# Tuning an antibody Fv against a Pseudomonas acyl carrier protein

This site on a Pseudomonas acyl carrier protein poses a mixed chemical problem: oily side chains lie among acidic ones. A binder must cover the former without leaving the latter buried and unpaired.

Target: MRSRLYIAFQLQWILASFLEQSLHRIQPNVTLDELGADSFDVVELQAIVEETFSISIPRQIRTYTTFADLVELVCSLLPPR

Starting Fv: VH: QVQLQQSGADLVRPGASVKLSCTASGFKSIISFMHWVKQRPEQGLEWIGRILLYIGEAKYAPKFQDKATLTADTSSNTAYLQLSSLTSEDTAVYYCGRSTRGSSWGQGTTLTVSS VL: DIVMTQSQKLMSTSVGDRVSITCKASQIIYNRLAWYQQKPGQSPKPLIYLASTRYTGVPDRFTGSGSGTDFTLTINNVQSDDLADYFCLQIYSVPQTFGAGTKLELK

Predicted complex (target, then binder):
Amino acid sequence: MRSRLYIAFQLQWILASFLEQSLHRIQPNVTLDELGADSFDVVELQAIVEETFSISIPRQIRTYTTFADLVELVCSLLPPR
Amino acid sequence: QVQLQQSGADLVRPGASVKLSCTASGFKSIISFMHWVKQRPEQGLEWIGRILLYIGEAKYAPKFQDKATLTADTSSNTAYLQLSSLTSEDTAVYYCGRSTRGSSWGQGTTLTVSS
Amino acid sequence: DIVMTQSQKLMSTSVGDRVSITCKASQIIYNRLAWYQQKPGQSPKPLIYLASTRYTGVPDRFTGSGSGTDFTLTINNVQSDDLADYFCLQIYSVPQTFGAGTKLELK
Repeated sequence: MRSRLYIAFQLQWILASFLEQSLHRIQPNVTLDELGADSFDVVELQAIVEETFSISIPRQIRTYTTFADLVELVCSLLPPR
Repeated sequence: QVQLQQSGADLVRPGASVKLSCTASGFKSIISFMHWVKQRPEQGLEWIGRILLYIGEAKYAPKFQDKATLTADTSSNTAYLQLSSLTSEDTAVYYCGRSTRGSSWGQGTTLTVSS
Repeated sequence: DIVMTQSQKLMSTSVGDRVSITCKASQIIYNRLAWYQQKPGQSPKPLIYLASTRYTGVPDRFTGSGSGTDFTLTINNVQSDDLADYFCLQIYSVPQTFGAGTKLELK
């Protein structure tokens, strides 16, 4: 069961854990670089997300990618329920 | 600040299996990949595979698909490389490595397969 | 699998020289390339990631350049401490793959 809300919570937990941030900092409009990610971090994060959700992200996520962008991206790549 | 401590050198017979370990300290995130690399004295470096620690899922280079098994124990922050059906070709130094910022490698484990 | 080719296996140099070590990918990997240094009996040490960014503590005389398929590690003002093996690693796709390495030795 992979509702949008569940996906958003998983991504929030992944970001907070990987970037060592509090969960409350993961707001819709926050960018990855505002959470402390550099260019190397976003490459690693993309691989983590791809393996977590068993998806292939067709374009590189960026340091300016927002949390909301990432949620939308992952949701768009998962099969319909 | 992450330090990776690998298990000690091992001498094993052909046909046996061995399980090598790599423990992370000074950094505690389970949201990371642990990579394993093989190095033989006259050969280059070979990427064996990686495991995503918190879900225990691994990906392997095709060459190692039937030789290596990667596992993890998140409670002890330890990754394992199991090598099966050992032959002289498995004699090598094995490294674990973290691929996040500040990339770090363990000190290596020397495995000798000898009759 | 993406093949990484380091065409120079062995390079002889003198202290103070400038050397360039090349690495070529069999397909476009953009900037997903790292460089490592390894001295005898030691673990590999990271030098460069994302083709051109130095890891913390790596001296400025190490520079990485290139993108796509052709990459270069340049060592300016070579020191005796720089005598080592150097290899590239592509991190663009699984399986990740290493170049065969370039040994830098003193003339």

H: and L: mark the binder's heavy and light chains, each numbered sequentially; target residues have no prefix. All structures and outcomes come from computational prediction, not measurement. Each candidate mutates the running best, initially the starting Fv.

## 1. H:31, H:100, L:32 and L:91

The mutations are I to S at position H:31, T to D at H:100, R to K at L:32 and I to M at L:91. The originals touch, respectively, W13, S17, F18 and I48; F18 and E44; V43 and Q60; and, faintly, V43.

Put simply, the set is predicted to make this binder stick less tightly. H:S31 hydrogen-bonds to S17 and the F18 backbone but loses I48, while H:D100 makes little contact. Reduced nonpolar cover may be the cost.

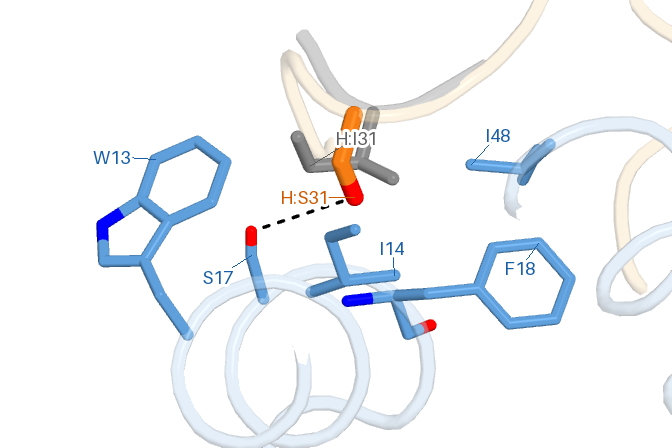
I to S at H:31 near W13, F18 and I48, with the old side chain gray, the new orange and target residues blue. In every panel, a dashed line is a polar contact in that particular model; the description keeps to bonds found in a majority of the models.

## 2. H:29, H:31, H:33 and L:50

This candidate has S to Y at position H:29, I to W at H:31, F to L at H:33 and L to F at L:50. Beforehand, H:S29 bonds to the S17 backbone, H:I31 lies against W13, F18 and I48, H:F33 covers A47, I48 and E51, and L:L50 meets S39 and V43.

The predicted outcome is a large loss of affinity. The binder shifts, H:Y29 loses contact and H:W31 reaches only I14 and S17, suggesting that the added bulk does not fit.

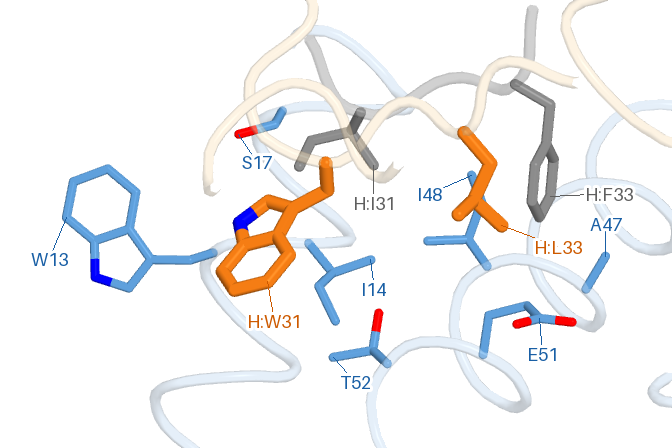
I to W at H:31 and F to L at H:33, near W13, I48 and E51.

## 3. H:28, H:52, H:59 and H:100

The binder receives K to R at position H:28, L to T at H:52, K to Y at H:59 and T to M at H:100. H:K28 has no stable partner, H:L52 touches I48, H:K59 pairs with E51, and H:T100 meets F18 and E44.

The outcome for modelled binding is a steep decline. No reliable docking arrangement emerges, so contacts cannot explain it.

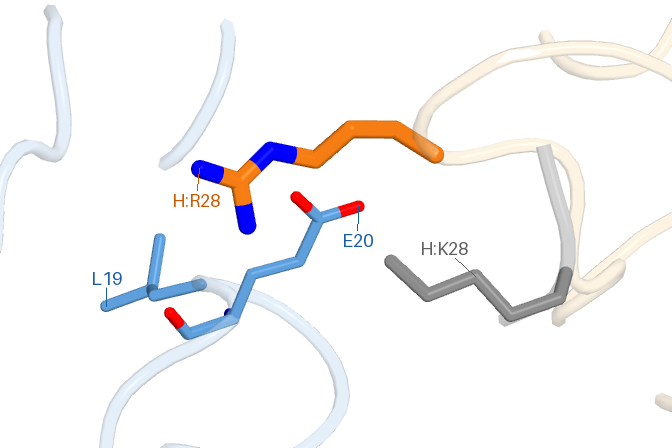
K to R at H:28, overlaid on the earlier pose beside L19 and E20.

## 4. H:32, H:50, H:101 and L:50

The mutations are S to T at position H:32, R to T at H:50, R to S at H:101 and L to M at L:50. H:S32 has no lasting contact, H:R50 and H:R101 form salt bridges with E51 and D41 respectively, and L:L50 touches S39 and V43.

Predicted binding worsens sharply, and the binder's placement is uncertain. Removing two positive charges from an acidic site is a plausible cause.

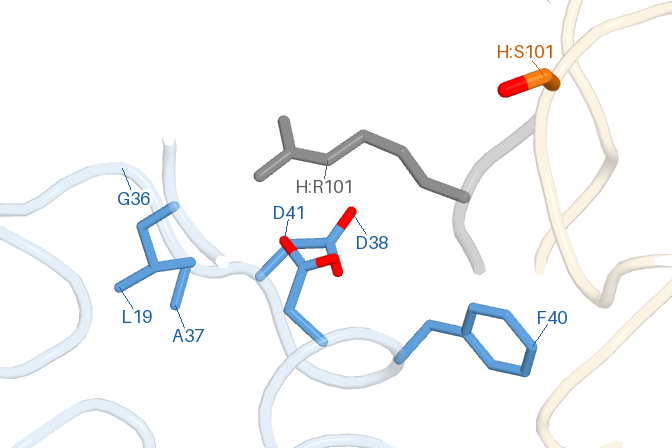
R to S at H:101, overlaid on the earlier pose near G36, D38 and D41.

## 5. H:33 and H:101

F to H at position H:33 alters the ring over A47, I48 and E51. R to Y at H:101 replaces the partner of D41 and the G36 backbone.

The pair is expected to loosen the binder's grip. H:H33 hydrogen-bonds to E44 and E51, and H:Y101 rests against F40 and V43. These contacts apparently fail to repay the lost salt bridges, from H:101 to D41 and H:K59 to E51.

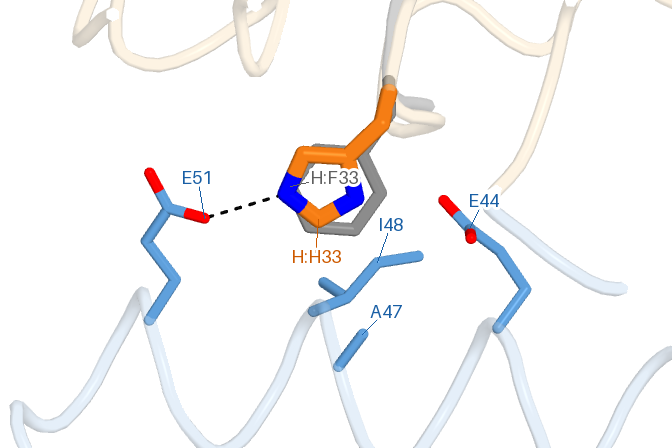
F to H at H:33 among E44, A47, I48 and E51.

## 6. H:31

I to V at position H:31 trims one carbon from the CDR-H1 side chain that meets W13, S17, F18 and I48.

The prediction is a large gain of affinity, making this the running best. H:V31 keeps those partners and adds I14. Elsewhere, L:Y49 gains a hydrogen bond to D38 and H:K59 loses its salt bridge. Valine probably seats better while staying nonpolar.

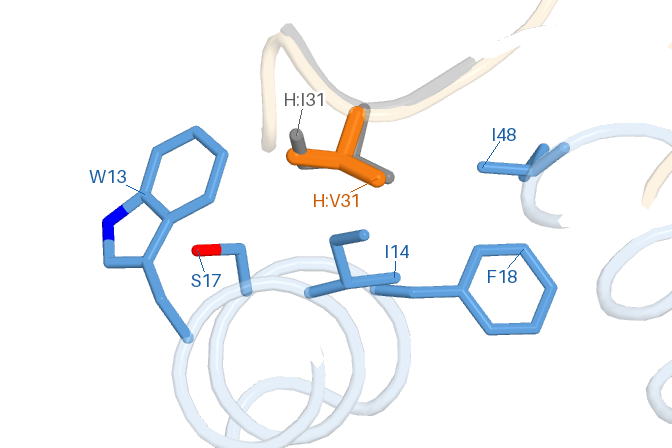
I to V at H:31 among W13, I14, S17, F18 and I48.

## 7. H:54 and H:100

The changes are Y to F at position H:54 and T to S at H:100. H:Y54 touches W13 and hydrogen-bonds to T52; H:T100 only grazes F18, F40 and E44.

Computed binding is essentially unchanged, and neither is kept. H:F54 contacts W13, I14 and T52, while H:S100 stays marginal. The ring seems to matter more than its hydroxyl.

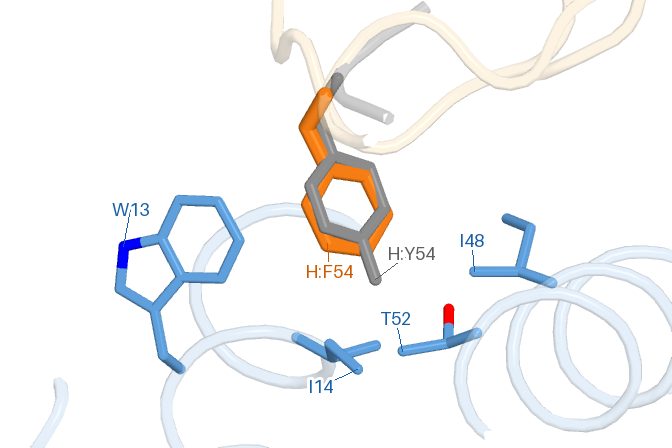
Y to F at H:54 near W13, I14 and T52.

## 8. H:99, H:100, H:102 and L:94

This candidate has S to I at position H:99, T to S at H:100, G to R at H:102 and V to L at L:94. H:S99 hydrogen-bonds to E44, H:T100 skims the target, and the other two lack steady contacts.

Predicted binding improves, and all four enter the running best. The contacts do not explain why: H:I99 and H:S100 merely brush F40 and E44, and the others still lack partners. Extra positive charge near an acidic surface might help.

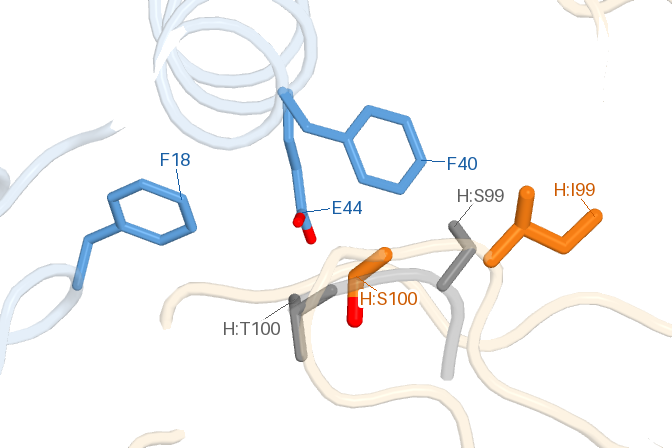
S to I at H:99 and T to S at H:100, near F18, F40 and E44.

## 9. H:29, H:33, H:54 and H:100

The mutations are S to A at position H:29, F to Y at H:33, Y to L at H:54 and S to H at H:100. The originals respectively bond to the S17 backbone, cover A47, I48 and E51, meet W13 and T52, and graze F40 and E44.

In short, the binder is predicted to stick far less tightly. H:Y33 adds hydrogen bonds to E51 and the A47 backbone, but H:A29 loses S17 and H:L54 loses T52. Those losses may outweigh the gains.

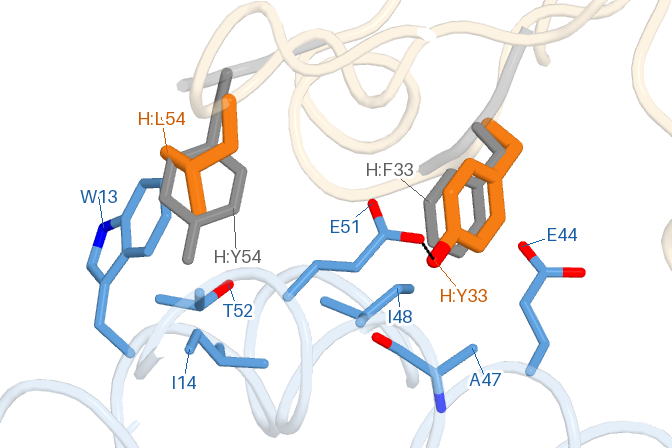
F to Y at H:33 and Y to L at H:54, near W13, E51 and T52.

## 10. H:32 and H:57

S to Y at position H:32 comes with E to L at H:57. The serine lightly touches E44 and I48, and the glutamate brushes E51.

The computed result is a gain of affinity, and both join the running best. H:Y32 remains peripheral and H:L57 lies against E51. Salt bridges form from H:K59 to E51 and H:R98 to E44, and H:F27 meets E20, so the benefit may be indirect.

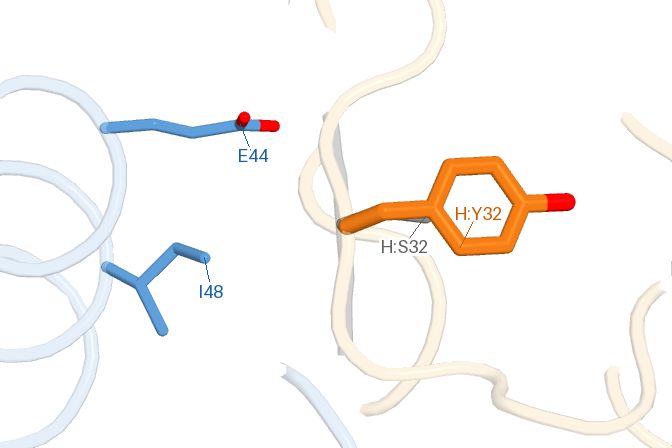
S to Y at H:32 beside E44 and I48.

## 11. H:27, H:98, L:49 and L:55

The binder receives F to P at position H:27, R to Y at H:98, Y to F at L:49 and Y to N at L:55. H:F27 touches E20, H:R98 pairs with E44, L:Y49 bonds to D38 and covers F40, and L:Y55 grazes F40.

Modelled binding declines severely. All these contacts vanish, and H:R101 loses its bond to G36. Stripping several supports together probably explains it.

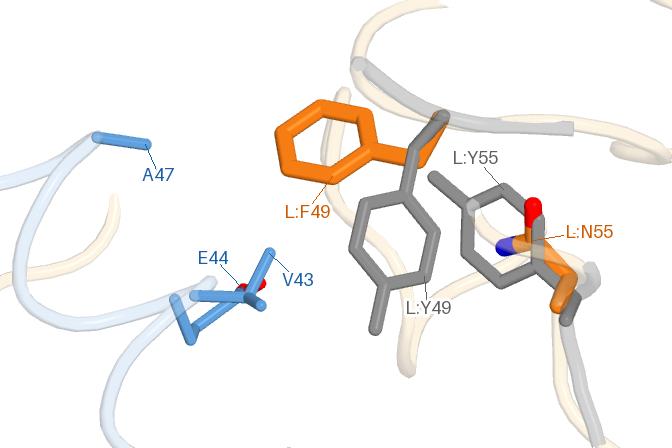
Y to F at L:49 and Y to N at L:55 near V43, E44 and A47, with the old binder overlaid on the new pose.

## 12. H:57

L to D at position H:57 puts an acid in place of the leucine touching E51.

Predicted binding holds, and the leucine stays. H:D57 sits near the like-charged E51, and the H:K59 salt bridge disappears. Neither that bridge nor the leucine appears essential.

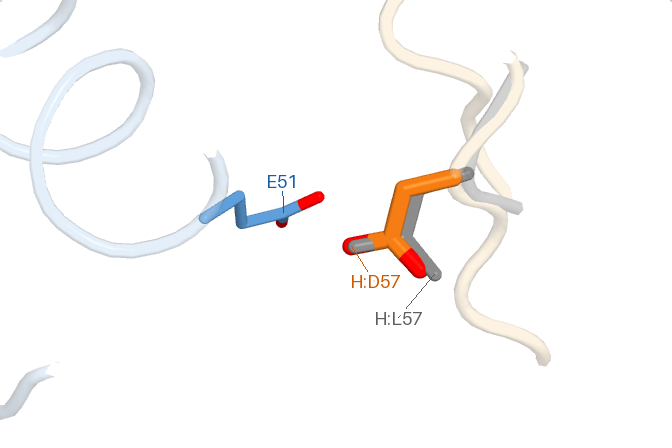
L to D at H:57 beside E51.

## 13. H:30

I to M at position H:30 replaces a side chain that just reaches W13.

The binder is expected to stick about as before, so isoleucine stays. H:M30 has no stable partner, H:S29 adds contact with S17, and H:F27 leaves E20. This edge seems tolerant.

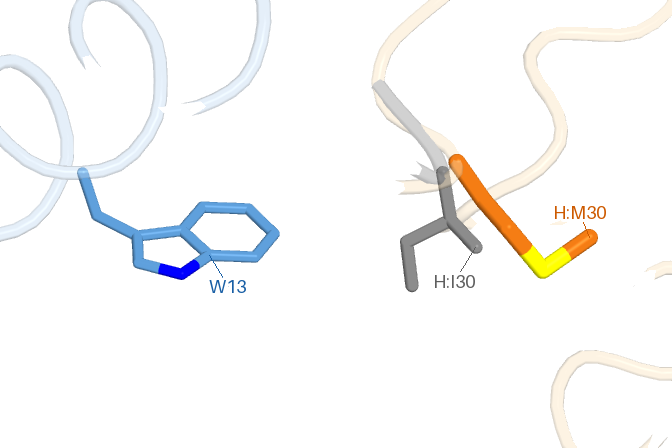
I to M at H:30 near W13.

## 14. H:27, H:33, H:55 and L:91

The mutations are F to L at position H:27, F to Q at H:33, I to D at H:55 and I to R at L:91. The originals respectively touch E20; A47, I48 and E51; E51 and T52, weakly; and F40.

The prediction is a major loss of affinity. H:D55 bonds to Y6 and L:R91 pairs with E44, but the binder moves, H:Q33 scarcely makes contact, and H:V31 leaves W13 and S17. The new polar links seem poor substitutes for nonpolar fit.

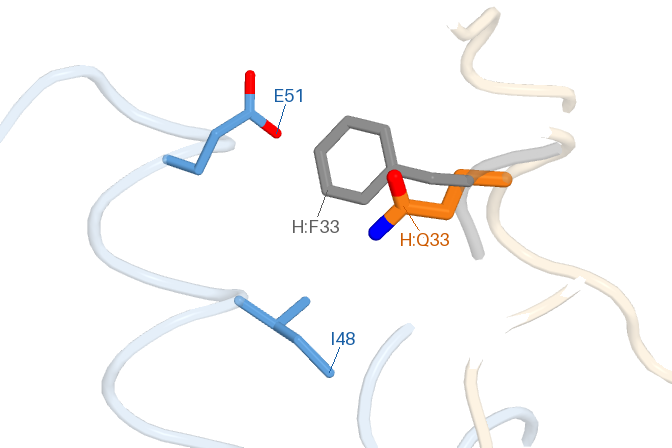
F to Q at H:33 near I48 and E51, with the old binder overlaid on the new pose.

## 15. H:27, H:33, H:57 and H:59

This candidate has F to Y at position H:27, F to T at H:33, L to R at H:57 and K to N at H:59. H:F27 meets E20, H:F33 covers A47, I48 and E51, and the other two contact E51.

Computed binding falls steeply. H:R57 bonds to S54 and the E51 backbone, but H:Y27 loses E20, and H:T33 and H:N59 hardly reach the target. Threonine is probably too small to replace the ring.

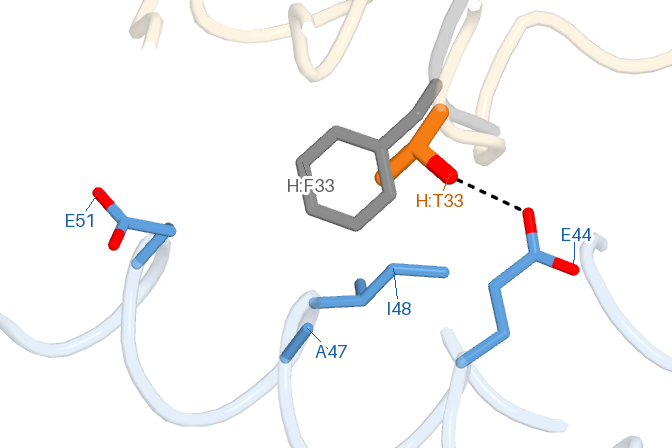
F to T at H:33 near A47, I48 and E51.

## 16. H:55

I to T at position H:55 makes a residue that skims E51 and T52 more polar.

Predicted binding stays level, and the mutation is not kept. H:T55 only brushes T52, and H:L57 leaves E51. Little seems to depend on these peripheral contacts.

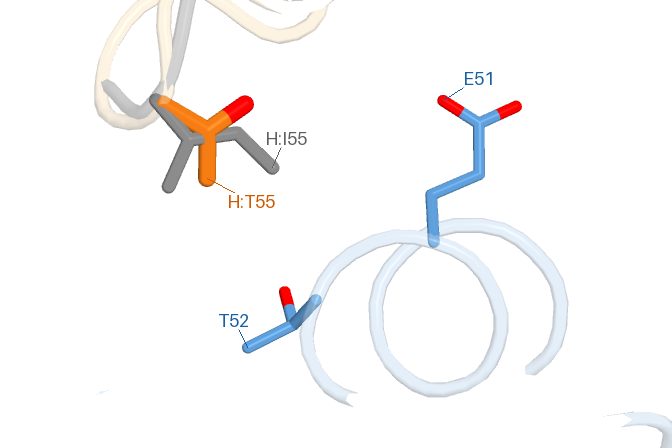
I to T at H:55 near E51 and T52.

## 17. H:33, H:99, H:101 and L:50

The changes are F to I at position H:33, I to L at H:99, R to A at H:101 and L to V at L:50. H:F33 covers A47, I48 and E51, H:I99 grazes F40, H:R101 pairs with D38 and D41, and L:L50 meets S39 and F40.

The binder is predicted to stick far less tightly, with no dependable arrangement to inspect. Alanine cannot supply the arginine's salt bridges, which may contribute.

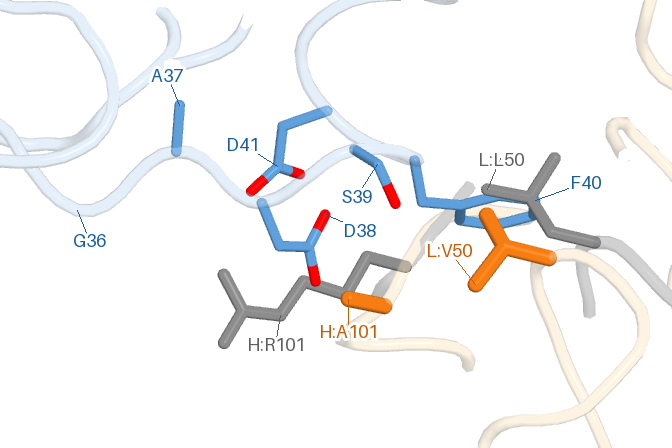
R to A at H:101 and L to V at L:50, near D38, F40 and D41.

## 18. H:55, L:49, L:50 and L:91

The mutations are I to W at position H:55, Y to F at L:49, L to T at L:50 and I to R at L:91. H:I55 skims E51 and T52. All three light-chain residues touch F40, and L:Y49 also bonds to D38.

The expected outcome is a large loss of affinity. H:W55 contacts T52 and L:F49 keeps F40, but L:T50 and L:R91 only graze it. The D38 bond is gone, and H:V31 leaves W13. Thinner cover over F40 is one likely contributor.

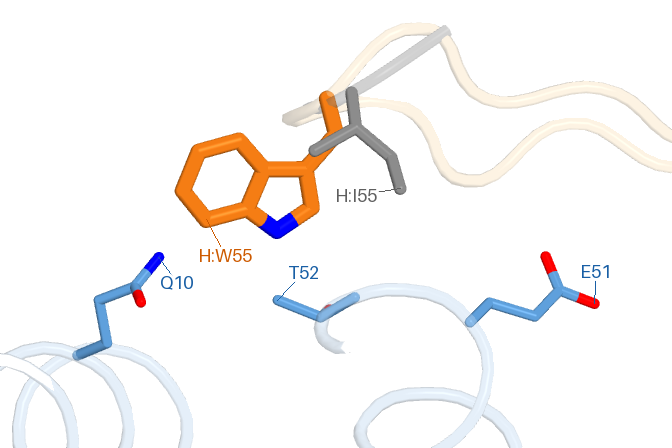
I to W at H:55 near Q10, E51 and T52.

## The resulting design

Candidate 10 is the overall best, with a confidently modelled interface and far better predicted binding than the start. It carries H:V31, H:Y32, H:L57, H:I99, H:S100, H:R102 and L:L94.

Final Fv: VH: QVQLQQSGADLVRPGASVKLSCTASGFKSIVYFMHWVKQRPEQGLEWIGRILLYIGLAKYAPKFQDKATLTADTSSNTAYLQLSSLTSEDTAVYYCGRISRRSSWGQGTTLTVSS VL: DIVMTQSQKLMSTSVGDRVSITCKASQIIYNRLAWYQQKPGQSPKPLIYLASTRYTGVPDRFTGSGSGTDFTLTINNVQSDDLADYFCLQIYSLPQTFGAGTKLELK

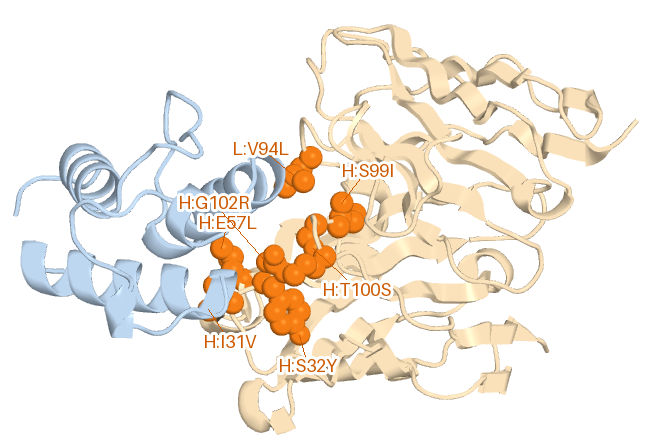
The final complex, with the target pale blue, the binder pale orange and the changed side chains as orange spheres.

## What this target wants

The predictions favor a compact nonpolar residue at H:31, against W13, F18 and I48; valine there is the only gain traced to one mutation. They also favor rings at H:33 and H:54, serine at H:29 for the S17 backbone, and L:Y49, L:L50 and L:I91 around F40.

Positive side chains meet the acids: H:R101 pairs with D38 and D41, H:R98 with E44, and H:R50 with E51. In the final model, H:R102 also reaches D41 and the F18 backbone. H:30, H:55 and H:57 tolerate the single substitutions tried.

The predictions discourage serine or tryptophan at H:31, replacing H:F33 or H:R101, and trading nonpolar cover for polar contacts. These warnings come from combined mutations, so each position's share remains uncertain.